The binder covers a mostly helical surface of a LysR family transcriptional regulator from Gammaproteobacteria: part of a long helix near the end of the sequence shown, shorter helical stretches near its start, and an adjoining loop. The binder is a 115-residue nanobody, numbered sequentially rather than by an antibody scheme. All structures and binding effects here are computed, and none is measured.

Target: MMNEPWQRLPALSLKQLQYFVTLAQLRHFTDTASRLAISQPALSSALRQIETVLGGKLVNRTAATVTLTELGAAILPHAQRILSVAQAAFSDMQQIVEAGGDGTVRIL

Starting nanobody: QVQLVESGGALVQPGGSLRLSCAASGFTLSPLVFRWYRQAPGKEREWVAGMDVETGFTSYEDSVKGRFTISRDDARNTVYLQMNSLKPEDTAVYYCNVLLFLDYWGQGTQVTVSS

Every mutation is in the nanobody, and each variant is compared with the current lead, initially the starting design.

## Variant 1: F57->N/D103->H

F57 in CDR2 lies against the target loop A37, I38 and S39, while D103 in CDR3 has no steady contact. F57->N/D103->H makes predicted binding much weaker, with no reliable bound structure. Asparagine may be too short to cover the loop, but the two mutations cannot be judged separately.

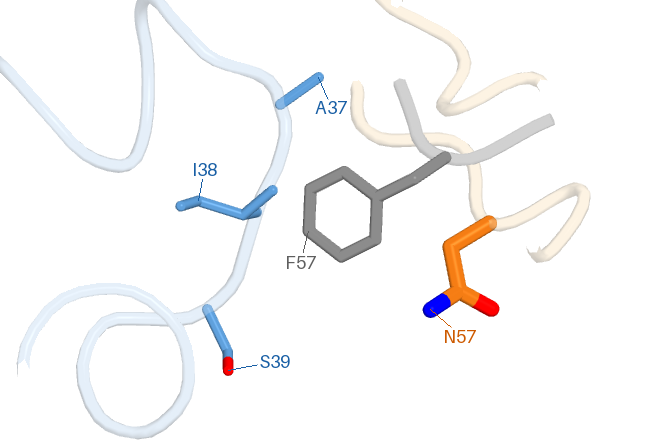
F57->N beside target A37, I38 and S39, with the old side chain gray, the new one orange and target residues blue. In every panel, a dashed line is a polar contact in that particular model; some don't hold up in repeat predictions, and the text doesn't count them.

## Variant 2: Y104->S

Y104 in CDR3 rests on target Q87 in the long helix. Swapped into the current lead, Y104->S severely impairs modelled binding, and the pose becomes uncertain. Serine keeps a hydroxyl but probably lacks the reach and flat surface that the ring offers the glutamine.

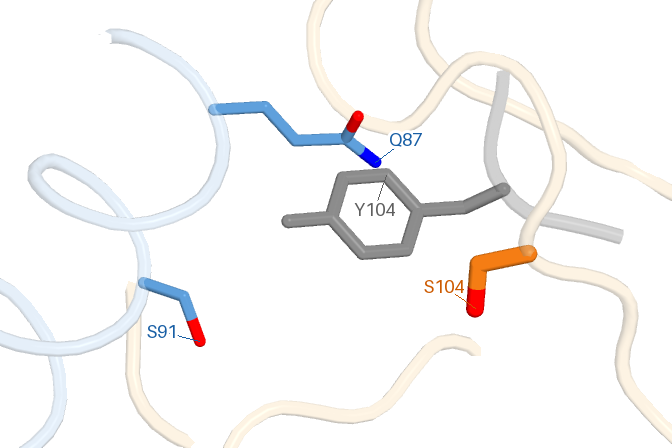
Y104->S with target Q87 and S91.

## Variant 3: F101->N

F101 in CDR3 nestles among target L14, L83, A86, Q87 and F90, and makes backbone hydrogen bonds with target Q18 and Q87. For F101->N, the predicted consequence for complex formation is a large loss. No convincing complex emerges, plausibly because a small polar amide cannot fill this largely hydrophobic pocket.

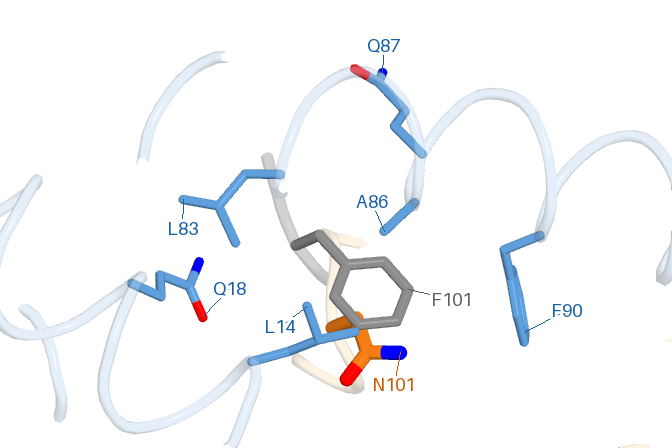
F101->N among target L14, Q18, L83, A86, Q87 and F90.

## Variant 4: S59->N/F101->Q

S59 in CDR2 touches target S34 and hydrogen-bonds to its backbone, and F101 fills the pocket just described. With S59->N/F101->Q, computed binding worsens sharply and the binder has no dependable placement. Another amide in the pocket is a likely cause, although the mutation at 59 could contribute.

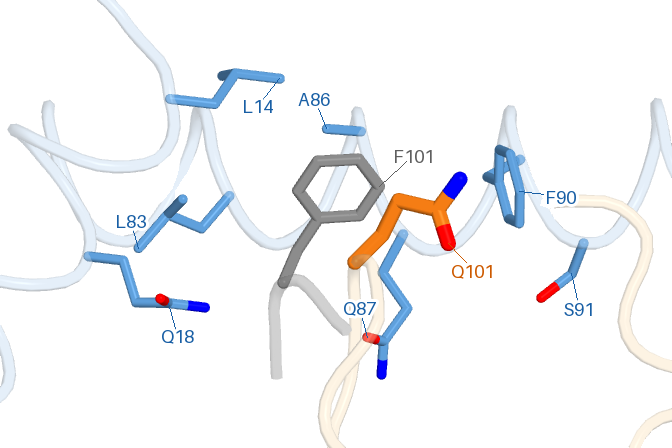
F101->Q in an overlay of the two designs, with target L14, Q18, L83, A86, Q87, F90 and S91.

## Variant 5: F27->I/F57->R

F27 in CDR1 only grazes target Q94, and F57 covers the target loop. F27->I/F57->R leaves the predicted hold on the target far looser than the current lead's. There is no trustworthy pose to inspect. F27 may support the shape of CDR1 from within, but this pair does not show which mutation is responsible.

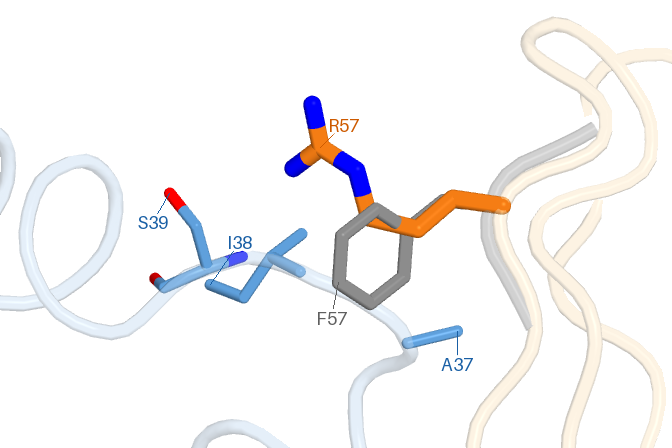
F57->R in an overlay of the two designs, with target A37, I38 and S39.

## Variant 6: F101->W

This mutation puts a larger aromatic where F101 sits between target L14 and the long helix. F101->W makes expected binding much weaker, and no clear binding mode remains. Being aromatic is apparently not enough, as the indole may be too bulky for the pocket.

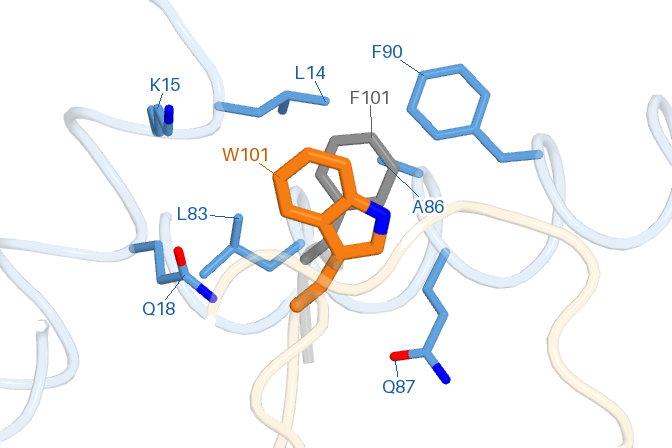
F101->W among target L14, K15, Q18, L83, A86, Q87 and F90.

## Variant 7: Y104->K

Here lysine replaces the Y104 ring that leans on target Q87. In the current lead, Y104->K greatly impairs predicted binding and leaves the complex poorly defined. Lysine has the length that serine lacks, so the ring's shape may matter more than reach alone.

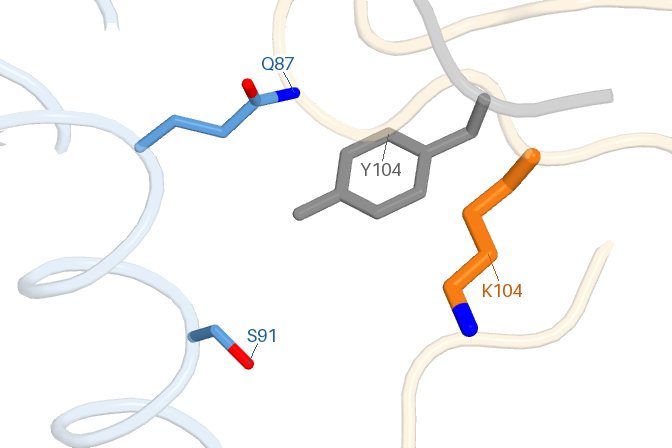
Y104->K with target Q87 and S91.

## Variant 8: E54->Q

E54 in CDR2 makes only marginal contact with target K15. The computed effect of E54->Q on complex formation is a large loss, with no settled pose. Glutamine is nearly the same size but neutral, which suggests that attraction to the lysine matters even without close contact.

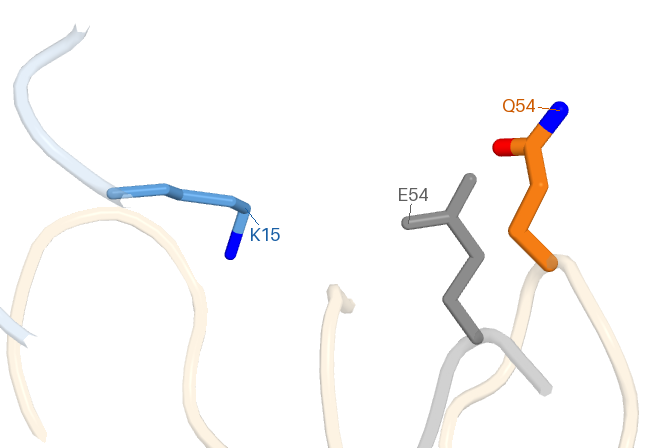
E54->Q near target K15.

## Variant 9: E54->W/L99->M

E54 sits near target K15, and L99 in CDR3 presses against target Q18. With E54->W/L99->M, modelled binding worsens greatly and the docking is unreliable. Removing the negative charge again could be enough to explain this, so it says little about methionine at 99.

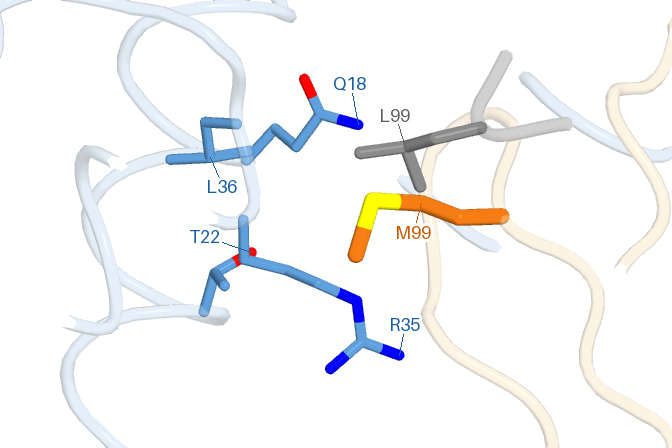
L99->M with target Q18, T22, R35 and L36.

## Variant 10: S59->D/L102->F

S59 hydrogen-bonds to the backbone of target S34. L102 in CDR3 lies on target S84 and Q87, with a backbone hydrogen bond to the latter. S59->D/L102->F leaves the expected grip far looser, without a credible complex. Aspartate cannot donate serine's hydrogen bond and phenylalanine may crowd the helix, but neither is tested alone.

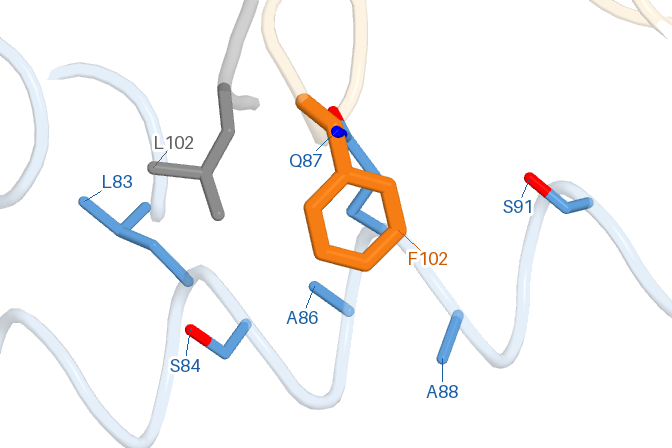
L102->F in an overlay of the two designs, with target L83, S84, A86, Q87, A88 and S91.

## Variant 11: F57->S

This time F57, which spans target A37, I38 and S39, is mutated by itself. F57->S makes predicted binding weaker, and the pose is again doubtful. A side chain this short probably leaves the loop uncovered.

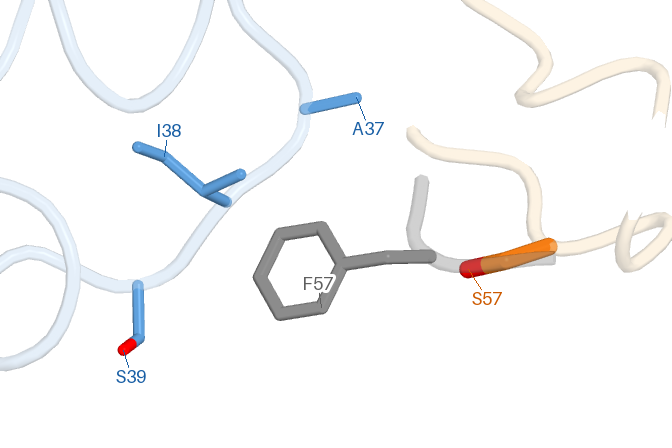
F57->S beside target A37, I38 and S39.

## Variant 12: T28->V

T28 in CDR1 just brushes target Q94. Swapped into the current lead, T28->V boosts modelled binding, and this variant becomes the new lead. V28 now packs against Q94. Valine keeps threonine's branched shape but trades the hydroxyl for a methyl, which likely suits the nonpolar stem of the glutamine and its neighbor, target M93.

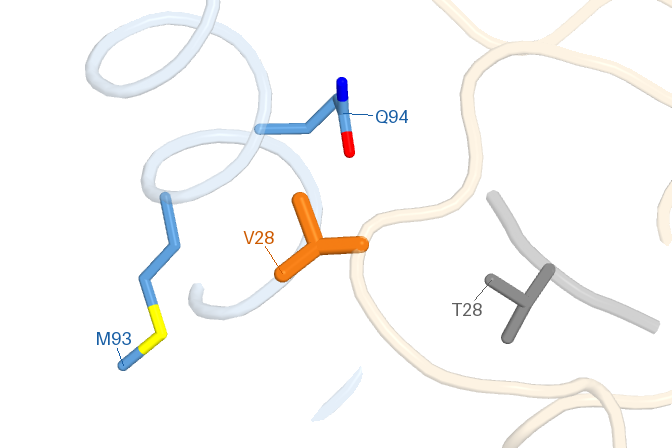
T28->V in an overlay of the two designs, with target M93 and Q94.

## Variant 13: D103->N/Y104->M

In the current lead, D103 lightly touches target Q87 and Y104 rests against it. For D103->N/Y104->M, the predicted result is a large loss in complex formation, with no firm placement. This fits a need for the ring at 104, though the lost charge at 103 may also count.

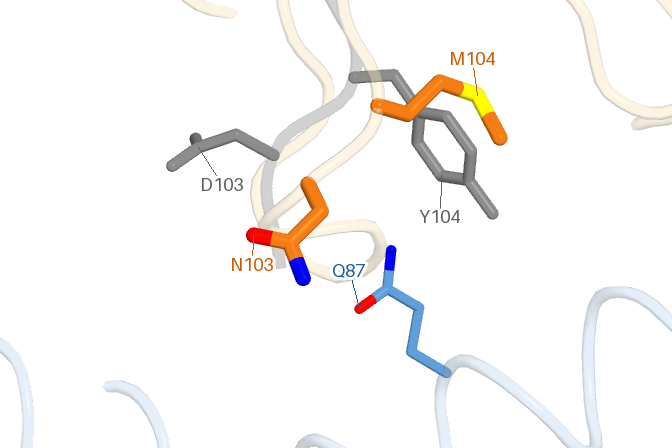
D103->N/Y104->M with target Q87.

## Variant 14: F101->Y

F101 here contacts target L14, A86, Q87 and F90, with backbone hydrogen bonds to target Q18 and Q87. When F101->Y adds a hydroxyl to the ring, computed binding worsens. Y101 retains only the L14 contact, and the binder's L102 also loses its backbone hydrogen bond to Q87. The pocket seems to have no room for the polar tip, which may unseat this part of CDR3.

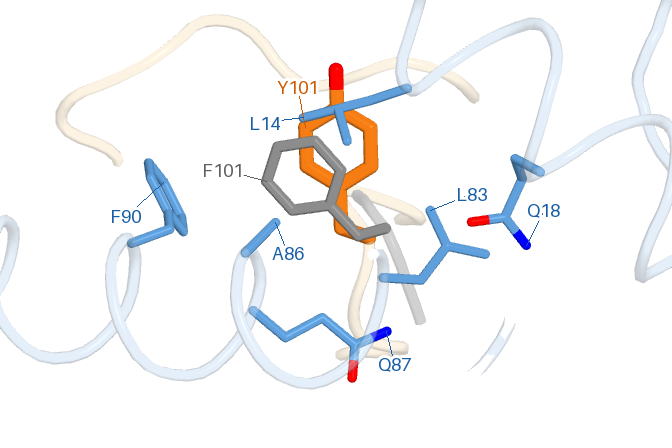
F101->Y among target L14, Q18, L83, A86, Q87 and F90.

## Variant 15: L29->F

L29 in CDR1 sits against target F90. L29->F leaves the predicted hold about as it was, so the current lead keeps leucine. F29 touches target M93 as well as F90, but the extra contact brings no clear benefit. Leucine may already cover enough of this patch.

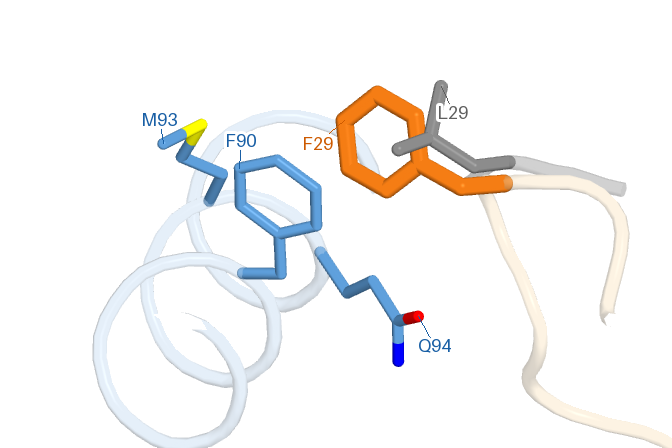
L29->F with target F90, M93 and Q94.

## Variant 16: D52->N/F57->R

Both positions are in CDR2, where D52 contacts target A37 and F57 now contacts target A37 and I38. D52->N/F57->R makes expected binding stronger, and the pair is carried forward. N52 keeps A37 and adds a hydrogen bond to the backbone of target L36, while R57 spans A37, I38 and S39.

Unlike aspartate, asparagine can donate to a backbone carbonyl, and arginine's long stem can plausibly stand in for the ring. Neither earns the credit alone, especially since F57->R fares poorly alongside F27->I.

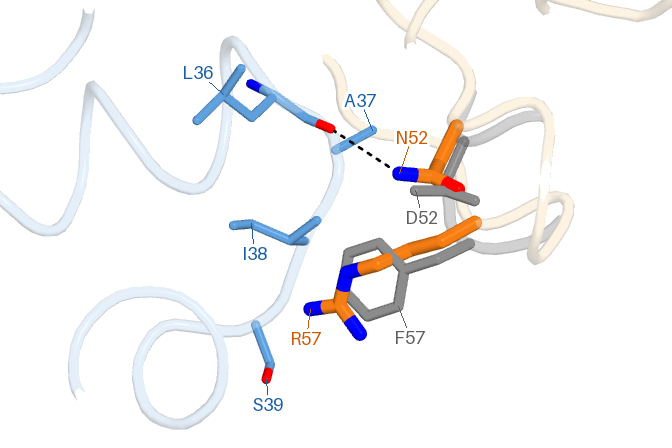
D52->N/F57->R with target L36, A37, I38 and S39.

## Variant 17: G26->S

G26 in CDR1 makes a backbone hydrogen bond with target Q94. Introduced into the current lead, G26->S boosts predicted binding and is kept. S26 makes the same bond, so its contacts do not explain the gain. Serine is less flexible than glycine and might steady the loop.

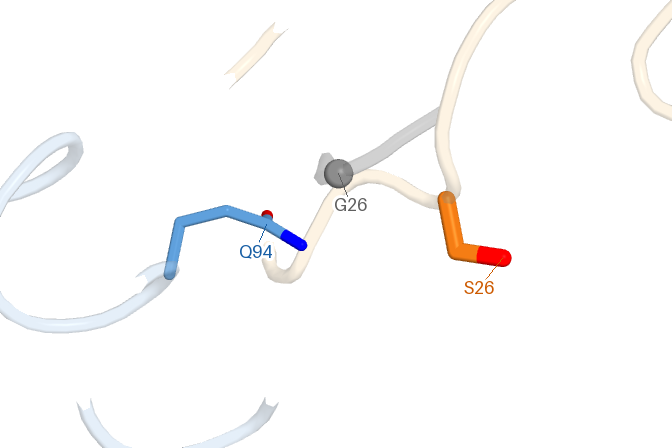
G26->S in an overlay of the two designs, with target Q94.

## Variant 18: V28->L

By now V28 packs against target F90, M93, Q94 and V97, and has a backbone hydrogen bond to Q94. For V28->L, the computed consequence for complex formation is essentially no difference, so valine stays. L28 makes the same contacts, suggesting that either aliphatic side chain fits this patch.

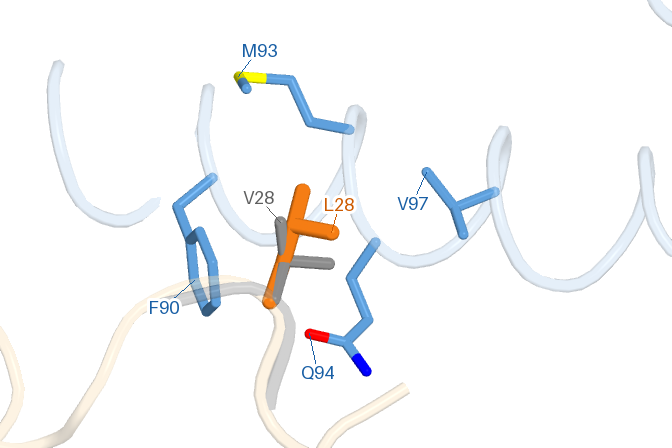
V28->L with target F90, M93, Q94 and V97.

## What the target wants

The best design overall is variant 17, which carries G26->S/T28->V/D52->N/F57->R. Its predicted binding is far better than the starting design's, and its interface is modelled with confidence.

Final nanobody: QVQLVESGGALVQPGGSLRLSCAASSFVLSPLVFRWYRQAPGKEREWVAGMNVETGRTSYEDSVKGRFTISRDDARNTVYLQMNSLKPEDTAVYYCNVLLFLDYWGQGTQVTVSS

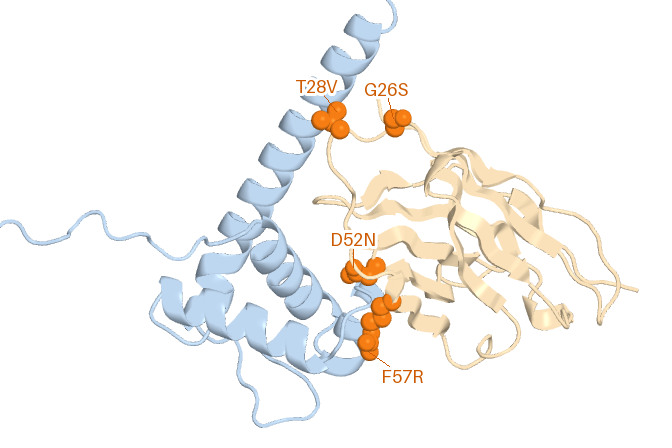
The final complex, with the target pale blue, the binder pale orange and side chains that differ from the start as orange spheres.

In CDR3, the predictions favor phenylalanine at 101, in the pocket formed by target L14, L83, A86, Q87 and F90. Smaller polar residues and larger aromatics both do worse there. Leucines at 99, 100 and 102 flank it, and backbone hydrogen bonds with target Q18 and Q87 secure the loop. Tyrosine is favored at 104, where it both packs on and hydrogen-bonds to target Q87 in the final model.

In CDR1, they favor serine over glycine at 26 and valine or leucine at 28, against the target patch running from F90 to V97. Either leucine or phenylalanine serves at 29.

In CDR2, they favor N52 together with R57 along the target loop, and glutamate at 54, which ends up in a salt bridge with target K15. S59 is best left hydrogen-bonded to target S34, although it is only ever mutated in pairs.

The predictions argue against altering F101, removing the ring at 104, neutralizing E54 or putting a short side chain at 57. Extra bulk at 28 or 29 is tolerated but brings no expected gain.